# Shaping a Minibinder to a Treble-Clef Zinc-Finger Domain

A phenylalanine on a helix, with an arginine and a glutamate close by, marks one end of the binding site examined here. The target was a Pseudonocardiaceae protein containing the C-terminal treble-clef zinc-finger domain of elongation factor G-binding proteins, and the binder was a 64-residue miniprotein. All structures and binding outcomes were computed by prediction, and none was measured.

Target sequence: MAVRRIIPAVQPLDENRIRKSFVNCSKGEAQRLALPAGLAGLDWSEVDFLGWRDPRAAQNAYLVAPYGDEVVGVALRAAAKHRSSVKSSLCAFCGTIHAATDVSLFAARRIGAAGKQGNTVGTYACADLACGLYLRGKRRPAVHNPVDRAPLAERVERMLANVARFLDEVTTNNVG

Starting binder: DDYYSIFLVLKRKGKLPEVKEFKNEKELLEFLKKSDNPKMVKEALKQYNEYKNEPGDIKIKYPQ

Each variant was built on the baseline, the best design up to that point, and compared with it.

## The binder's strands and adjoining loops

The predicted outcome of K59A was a loss of binding. K59, on the binder's third strand, had rested against target K81 and L105, and the alanine variant could not be placed reliably. Lysine has a long hydrocarbon stem, and removing it probably took away useful packing.

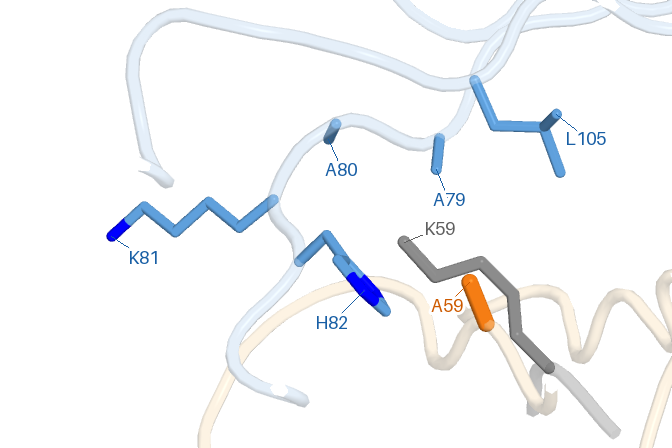
Position 59 in K59A near target A79, K81 and L105, with the old side chain gray, the new one orange and target residues blue. In every panel, a dashed line is a polar contact in that particular model; a bond that most other predictions lack is treated as absent in the text.

Once D57N was introduced, the modelled interaction persisted essentially unaltered. The binder's loop aspartate had packed on target A79 and hydrogen-bonded to the A80 backbone. Asparagine lost that bond but packed on both alanines, so the charge appeared dispensable.

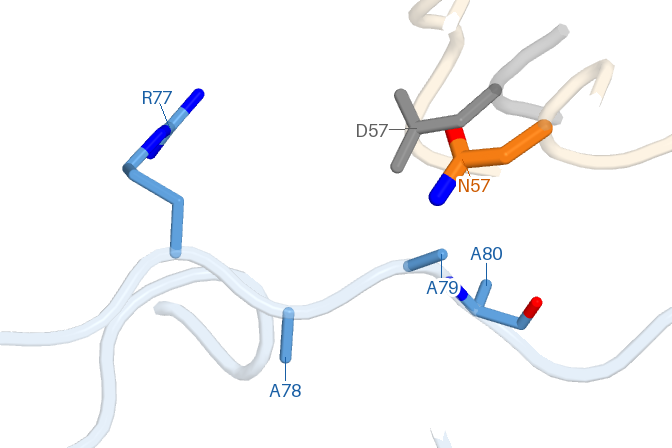
D57N beside target A79 and A80.

For L16W, the conclusion was that predicted binding deteriorated. Binder L16 had reached from a loop to target V121, F166 and E169, whereas tryptophan yielded no dependable pose. Its double ring may have been too large for this partly hydrophobic patch.

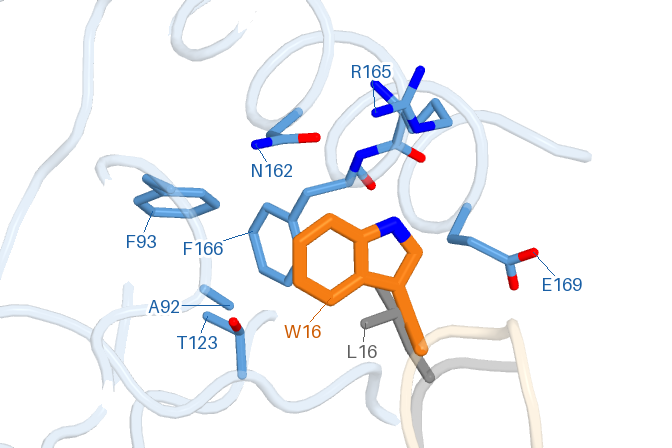
L16W near target T123, R165, F166 and E169.

Variant V9F/E18S was predicted to bind far more loosely than the baseline. On the binder's first strand, V9 had grazed target L105 and Y124; on the second, E18 had grazed N119 and T120. The variant's placement was uncertain, and such faint original contacts did not explain the loss or show which replacement caused it.

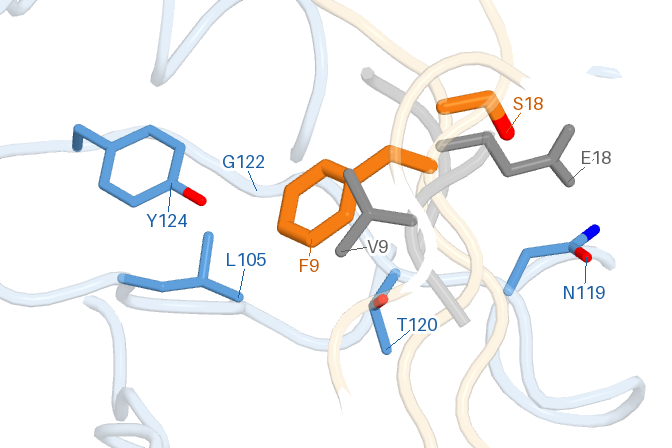
V9F/E18S with target L105, N119, T120 and Y124.

Introducing K20Y/P55Q left the expected affinity about the same. Binder K20, on the second strand, had hydrogen-bonded to target N119, while tyrosine only brushed that region. In the loop, glutamine gave up proline's marginal contact with target R83, and the salt bridge from binder E54 to R83 also disappeared. None of these contacts seemed essential.

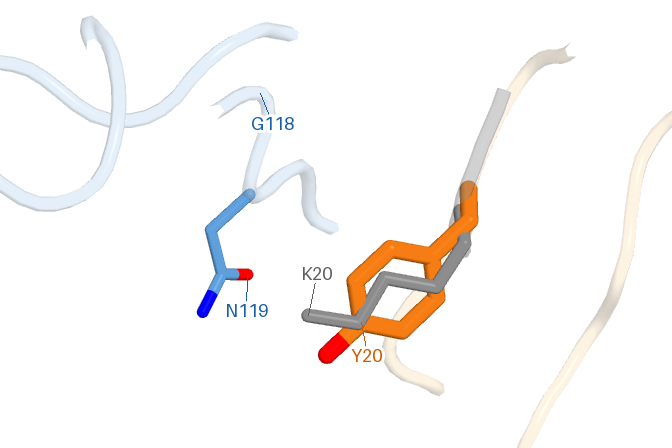
K20Y beside target G118 and N119.

Under E54D, predicted binding was unaffected. The shorter acidic side chain in this binder loop still packed against target R83 and formed the salt bridge, presumably because the flexible arginine could accommodate either length.

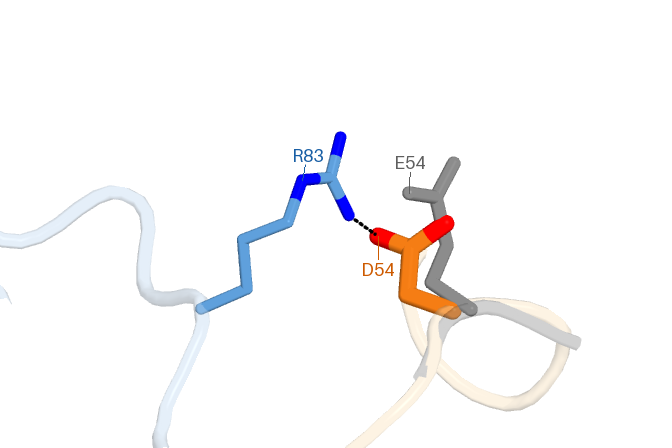
E54D beside target R83, with the old binder laid onto the new pose.

The computed outcome of P63K was no real change in binding. Neither proline nor lysine at this end of the binder's third strand made lasting contact with the target.

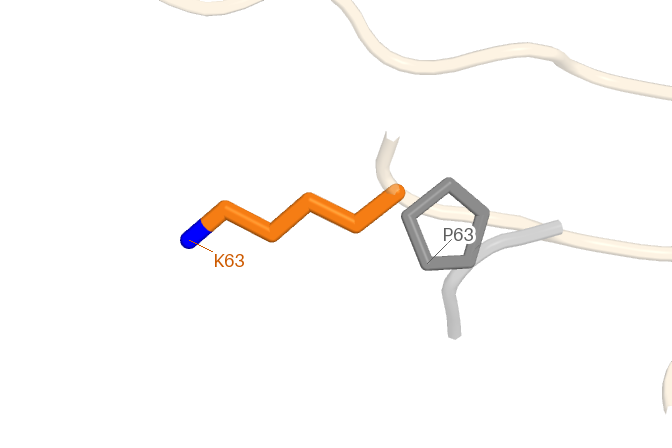
P63K, with no target residue close enough to be drawn.

Once V19L/Y51L was introduced, the modelled interaction weakened greatly. Binder V19, on the second strand, had packed on target A107 and made a backbone hydrogen bond to T120, while Y51, on the second helix, had lain against R83. No trustworthy pose emerged. Leucine might have fitted the strand less well than the β-branched valine, but removing the tyrosine ring could equally have been responsible.

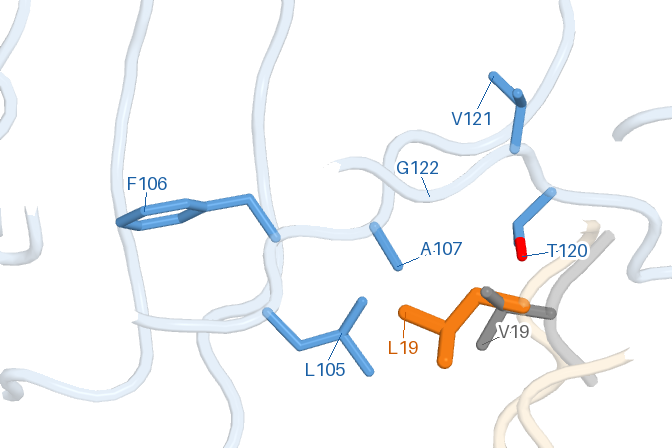
V19L near target L105, A107 and T120, with the variant laid onto the earlier design's pose.

With E21D, predicted binding held steady. Aspartate on the binder's second strand preserved the salt bridge to target R77, suggesting that either acid could reach it. The more distant bridge between binder E54 and target R83 lapsed again without evident cost.

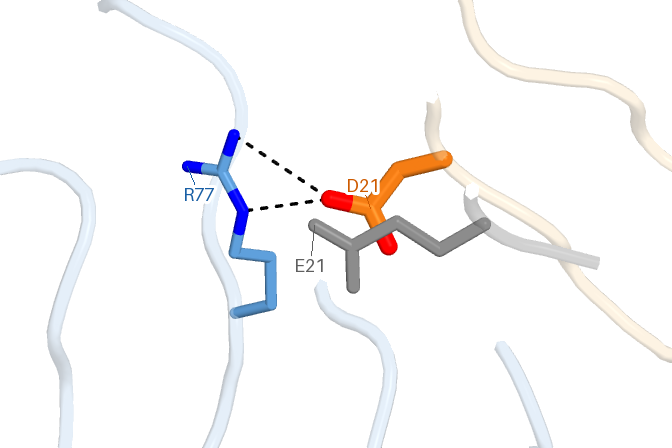
E21D beside target R77.

## The target's strand face and neighboring helix

Variant F7W/L16F was predicted to bind far more tightly and became the baseline. On the binder's first strand, F7 had packed on target A79 and L105, whereas tryptophan lay along R77, A78 and A79. Phenylalanine at binder position 16 kept leucine's contacts with target V121, F166 and E169, extended to T123 and R165, and added a backbone hydrogen bond to E169.

Broader packing plausibly explained the gain, although neither replacement could be credited alone. Taken with L16W, the result suggested that the patch had room for a single ring but not a double one.

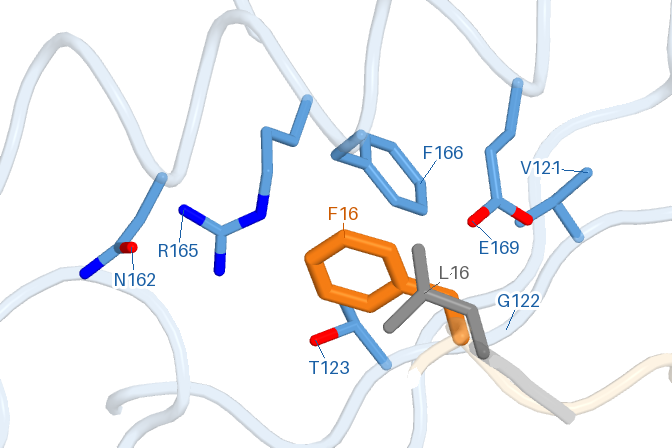
L16F among target V121, T123, R165, F166 and E169.

Introducing K59I raised the predicted affinity, and the replacement was kept. In the baseline, binder K59 only skimmed target A79, A80, S85 and L105. Isoleucine packed against L105, as binder V9 now also did. Since alanine had fared worse than lysine, this position seemed to need hydrocarbon bulk more than positive charge.

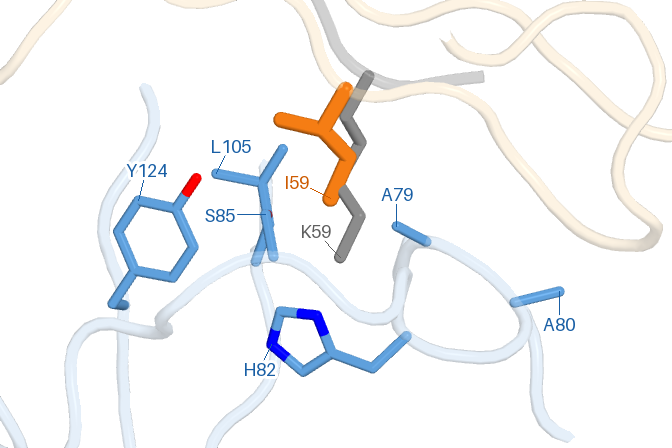
K59I near target A79, A80, S85 and L105.

Under F16T/Y51L, modelled binding was far worse. Threonine at binder position 16 still met target F166 and E169 but lost V121, T123 and R165, while leucine at 51 lost tyrosine's light contact with R83 and S85. An underfilled patch was a reasonable explanation. However, Y51L had now appeared in two sharply weakened variants and might have contributed to both.

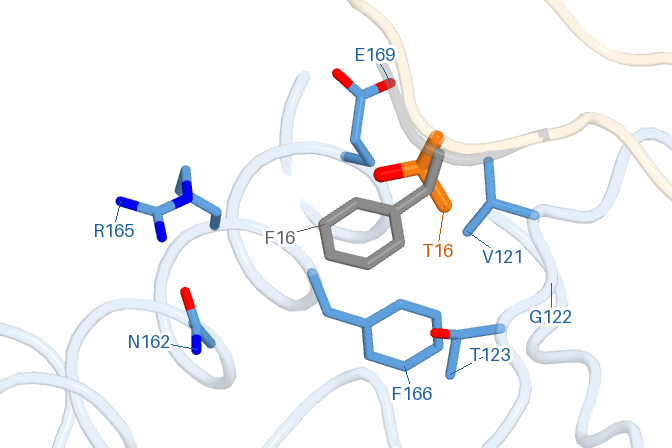
F16T facing target V121, T123, R165, F166 and E169.

The predicted outcome of K15I/K20E was a large loss of binding. Binder K15, in a loop, had packed on target E169, but isoleucine merely grazed R165. Glutamate at binder position 20 lost the hydrogen bond to target N119. The binder also lost its R12 salt bridge and F16 packing with E169, along with the backbone pairing between its V19 and target T120.

Because the N119 bond had been expendable in K20Y/P55Q, its loss alone was an unlikely cause. Removing positive charge near E169 or adding negative charge at position 20 may have unsettled this edge.

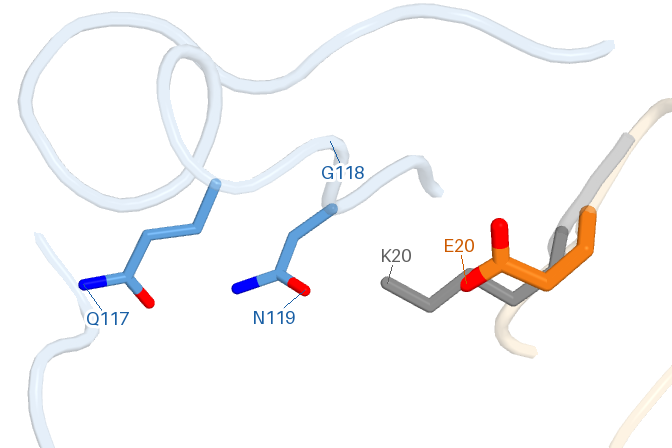
K20E near target Q117, G118 and N119.

## The flanks of the site

Once I58P/K61E was introduced, the modelled interaction strengthened, and both replacements were carried forward. Proline in the binder's loop gave up isoleucine's faint contact with target R83. On the third strand, K61 had only brushed target Y124, whereas glutamate hydrogen-bonded to it and packed on both Y124 and K87. Binder Q47 and Y51 also gained hydrogen bonds to K87.

Exchanging a positive charge for a negative one probably made this surface more hospitable to the target lysine, though a contribution from proline could not be excluded.

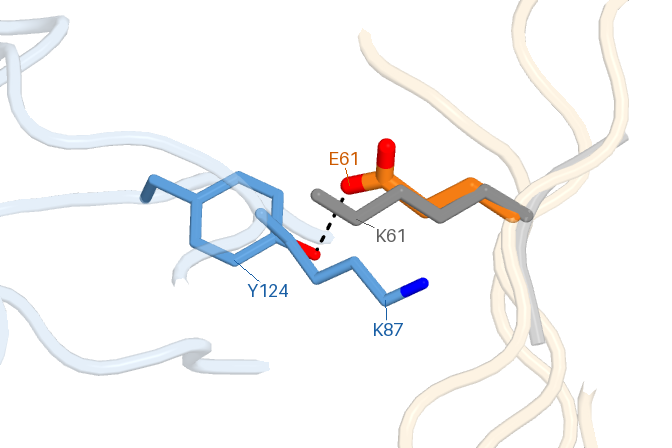
K61E beside target K87 and Y124.

For Y3E, the finding was that predicted binding held steady, so the baseline stayed. Tyrosine in the binder's opening loop had made no stable contact. Glutamate formed a salt bridge to target R77 and engaged target Q59 through packing and a backbone hydrogen bond, while binder Q47 lost its bond to K87. The new polar contacts may have barely repaid the cost of shedding water.

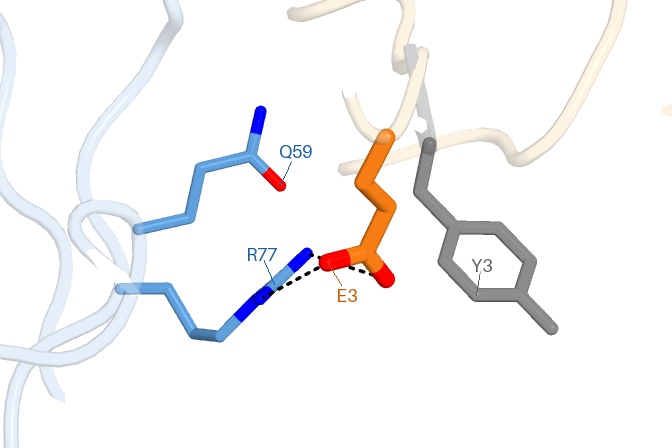
Y3E near target Q59 and R77.

Variant R12K/P58T was predicted to be on par with the baseline. Binder R12, in a loop, had formed a salt bridge to target E169 while lying near the like-charged R110. Lysine did neither, so lost attraction and relieved repulsion may have cancelled. Threonine at 58, like proline, stayed clear of the target. Hydrogen bonds from binder Q47 and Y51 to target K87, and from binder D57 to the A80 backbone, were also lost without a clear penalty.

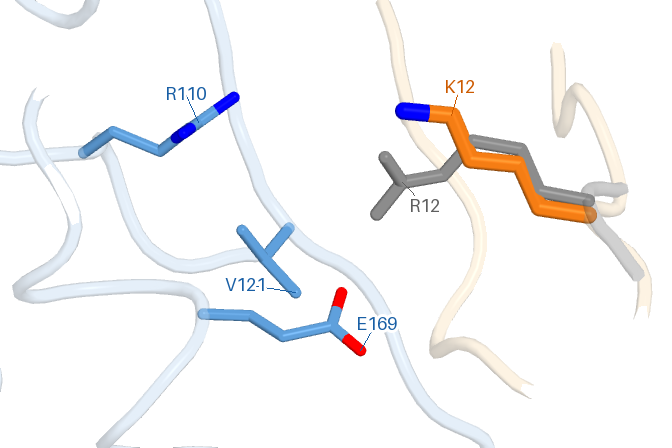
R12K near target R110, V121 and E169.

Introducing W7S/E21Y lowered the expected affinity. Binder W7 had by now spread over target R77, A78, A79 and L105, and serine only grazed the last two. Tyrosine at binder position 21 traded the R77 salt bridge for a hydrogen bond to that residue's backbone and packing on R77 and A107. These contacts apparently did not make up for the missing tryptophan ring and salt bridge, whose separate costs remained unknown.

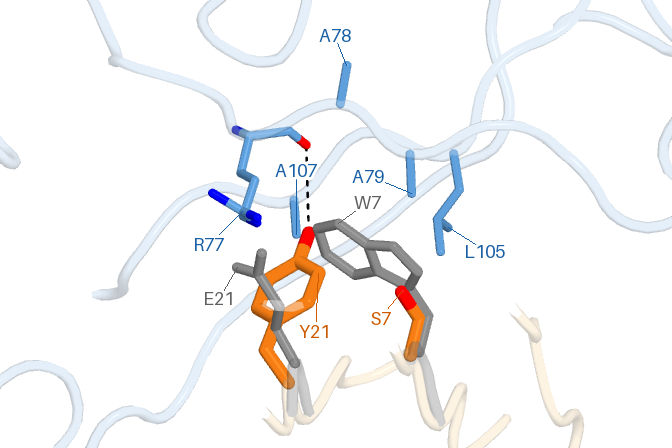
W7S/E21Y with target R77, A78, A79, L105 and A107.

Under Y3F, modelled binding was unaffected. Neither ring at binder position 3 stayed in touch with the target, so removing the hydroxyl had little to disturb.

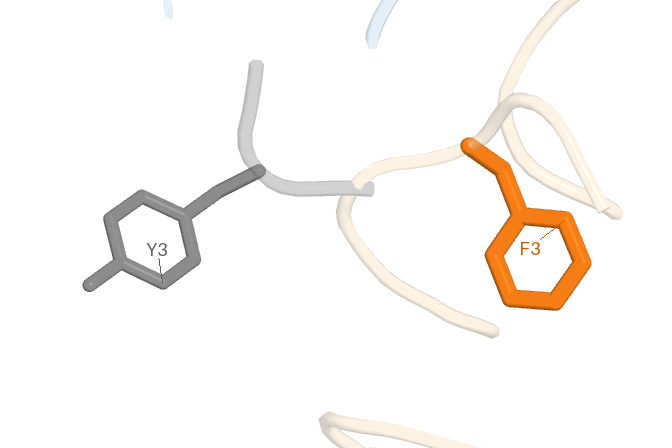
Y3F, with the old binder laid onto the new pose and no target residue close enough to be drawn.

The computed outcome of R12T was no real change in binding. Threonine in the binder's loop lost both the salt bridge to target E169 and the proximity to R110. Like the lysine variant, it suggested that arginine offered little net benefit between these opposite charges.

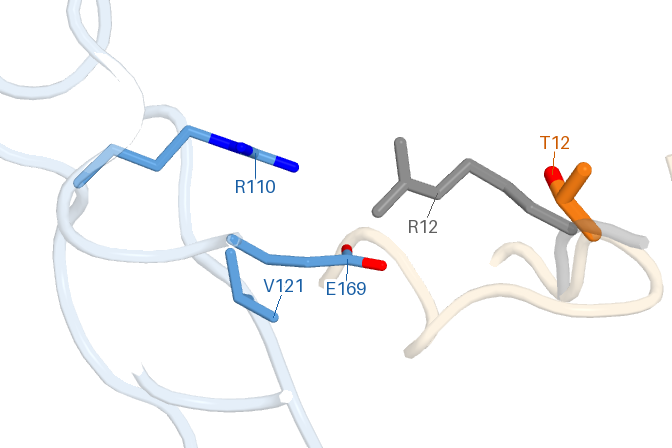
R12T near target R110, V121 and E169.

## The interface as a whole

The best design carried F7W/L16F/I58P/K59I/K61E. It had a confidently modelled interface and was predicted to bind far better than the starting binder.

Final binder: DDYYSIWLVLKRKGKFPEVKEFKNEKELLEFLKKSDNPKMVKEALKQYNEYKNEPGDPIIEYPQ

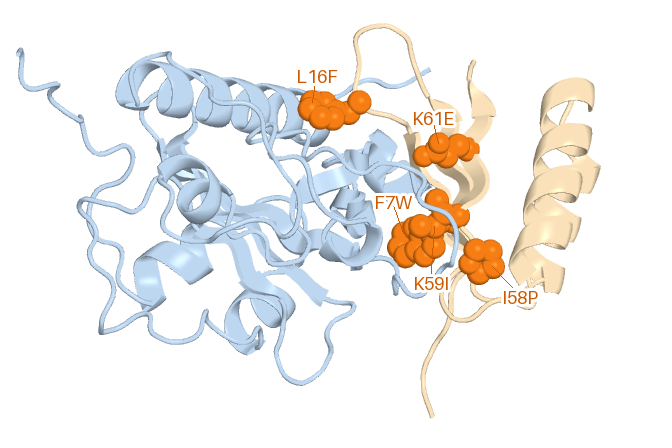
The final complex, with the target pale blue, the binder pale orange and side chains that differ from the start as orange spheres.

The predictions favored well-fitted hydrophobic side chains at three binder positions: tryptophan at 7 across target R77 to A79 and L105, phenylalanine at 16 against V121, T123 and the F166 helix, and isoleucine at 59 against L105. Only the isoleucine's benefit was shown in isolation. Between these anchors, the binder's P17 and V19 paired their backbones with target G122 and T120. On the flanks, the models favored glutamate at binder position 61 and tyrosine at 51 around target K87, with the glutamate also bonding to Y124, and accepted either acid at 21 opposite R77.

The predictions argued against alanine at binder position 59 and tryptophan at 16. Paired replacements also gave reason to avoid small polar residues at 7 or 16, and to be cautious about changing V9, K15, E18, V19 or Y51 or placing an acid at 20. Binder positions 3, 12, 54, 57 and 63 tolerated the replacements tried, and an extra peripheral salt bridge did not by itself improve predicted binding.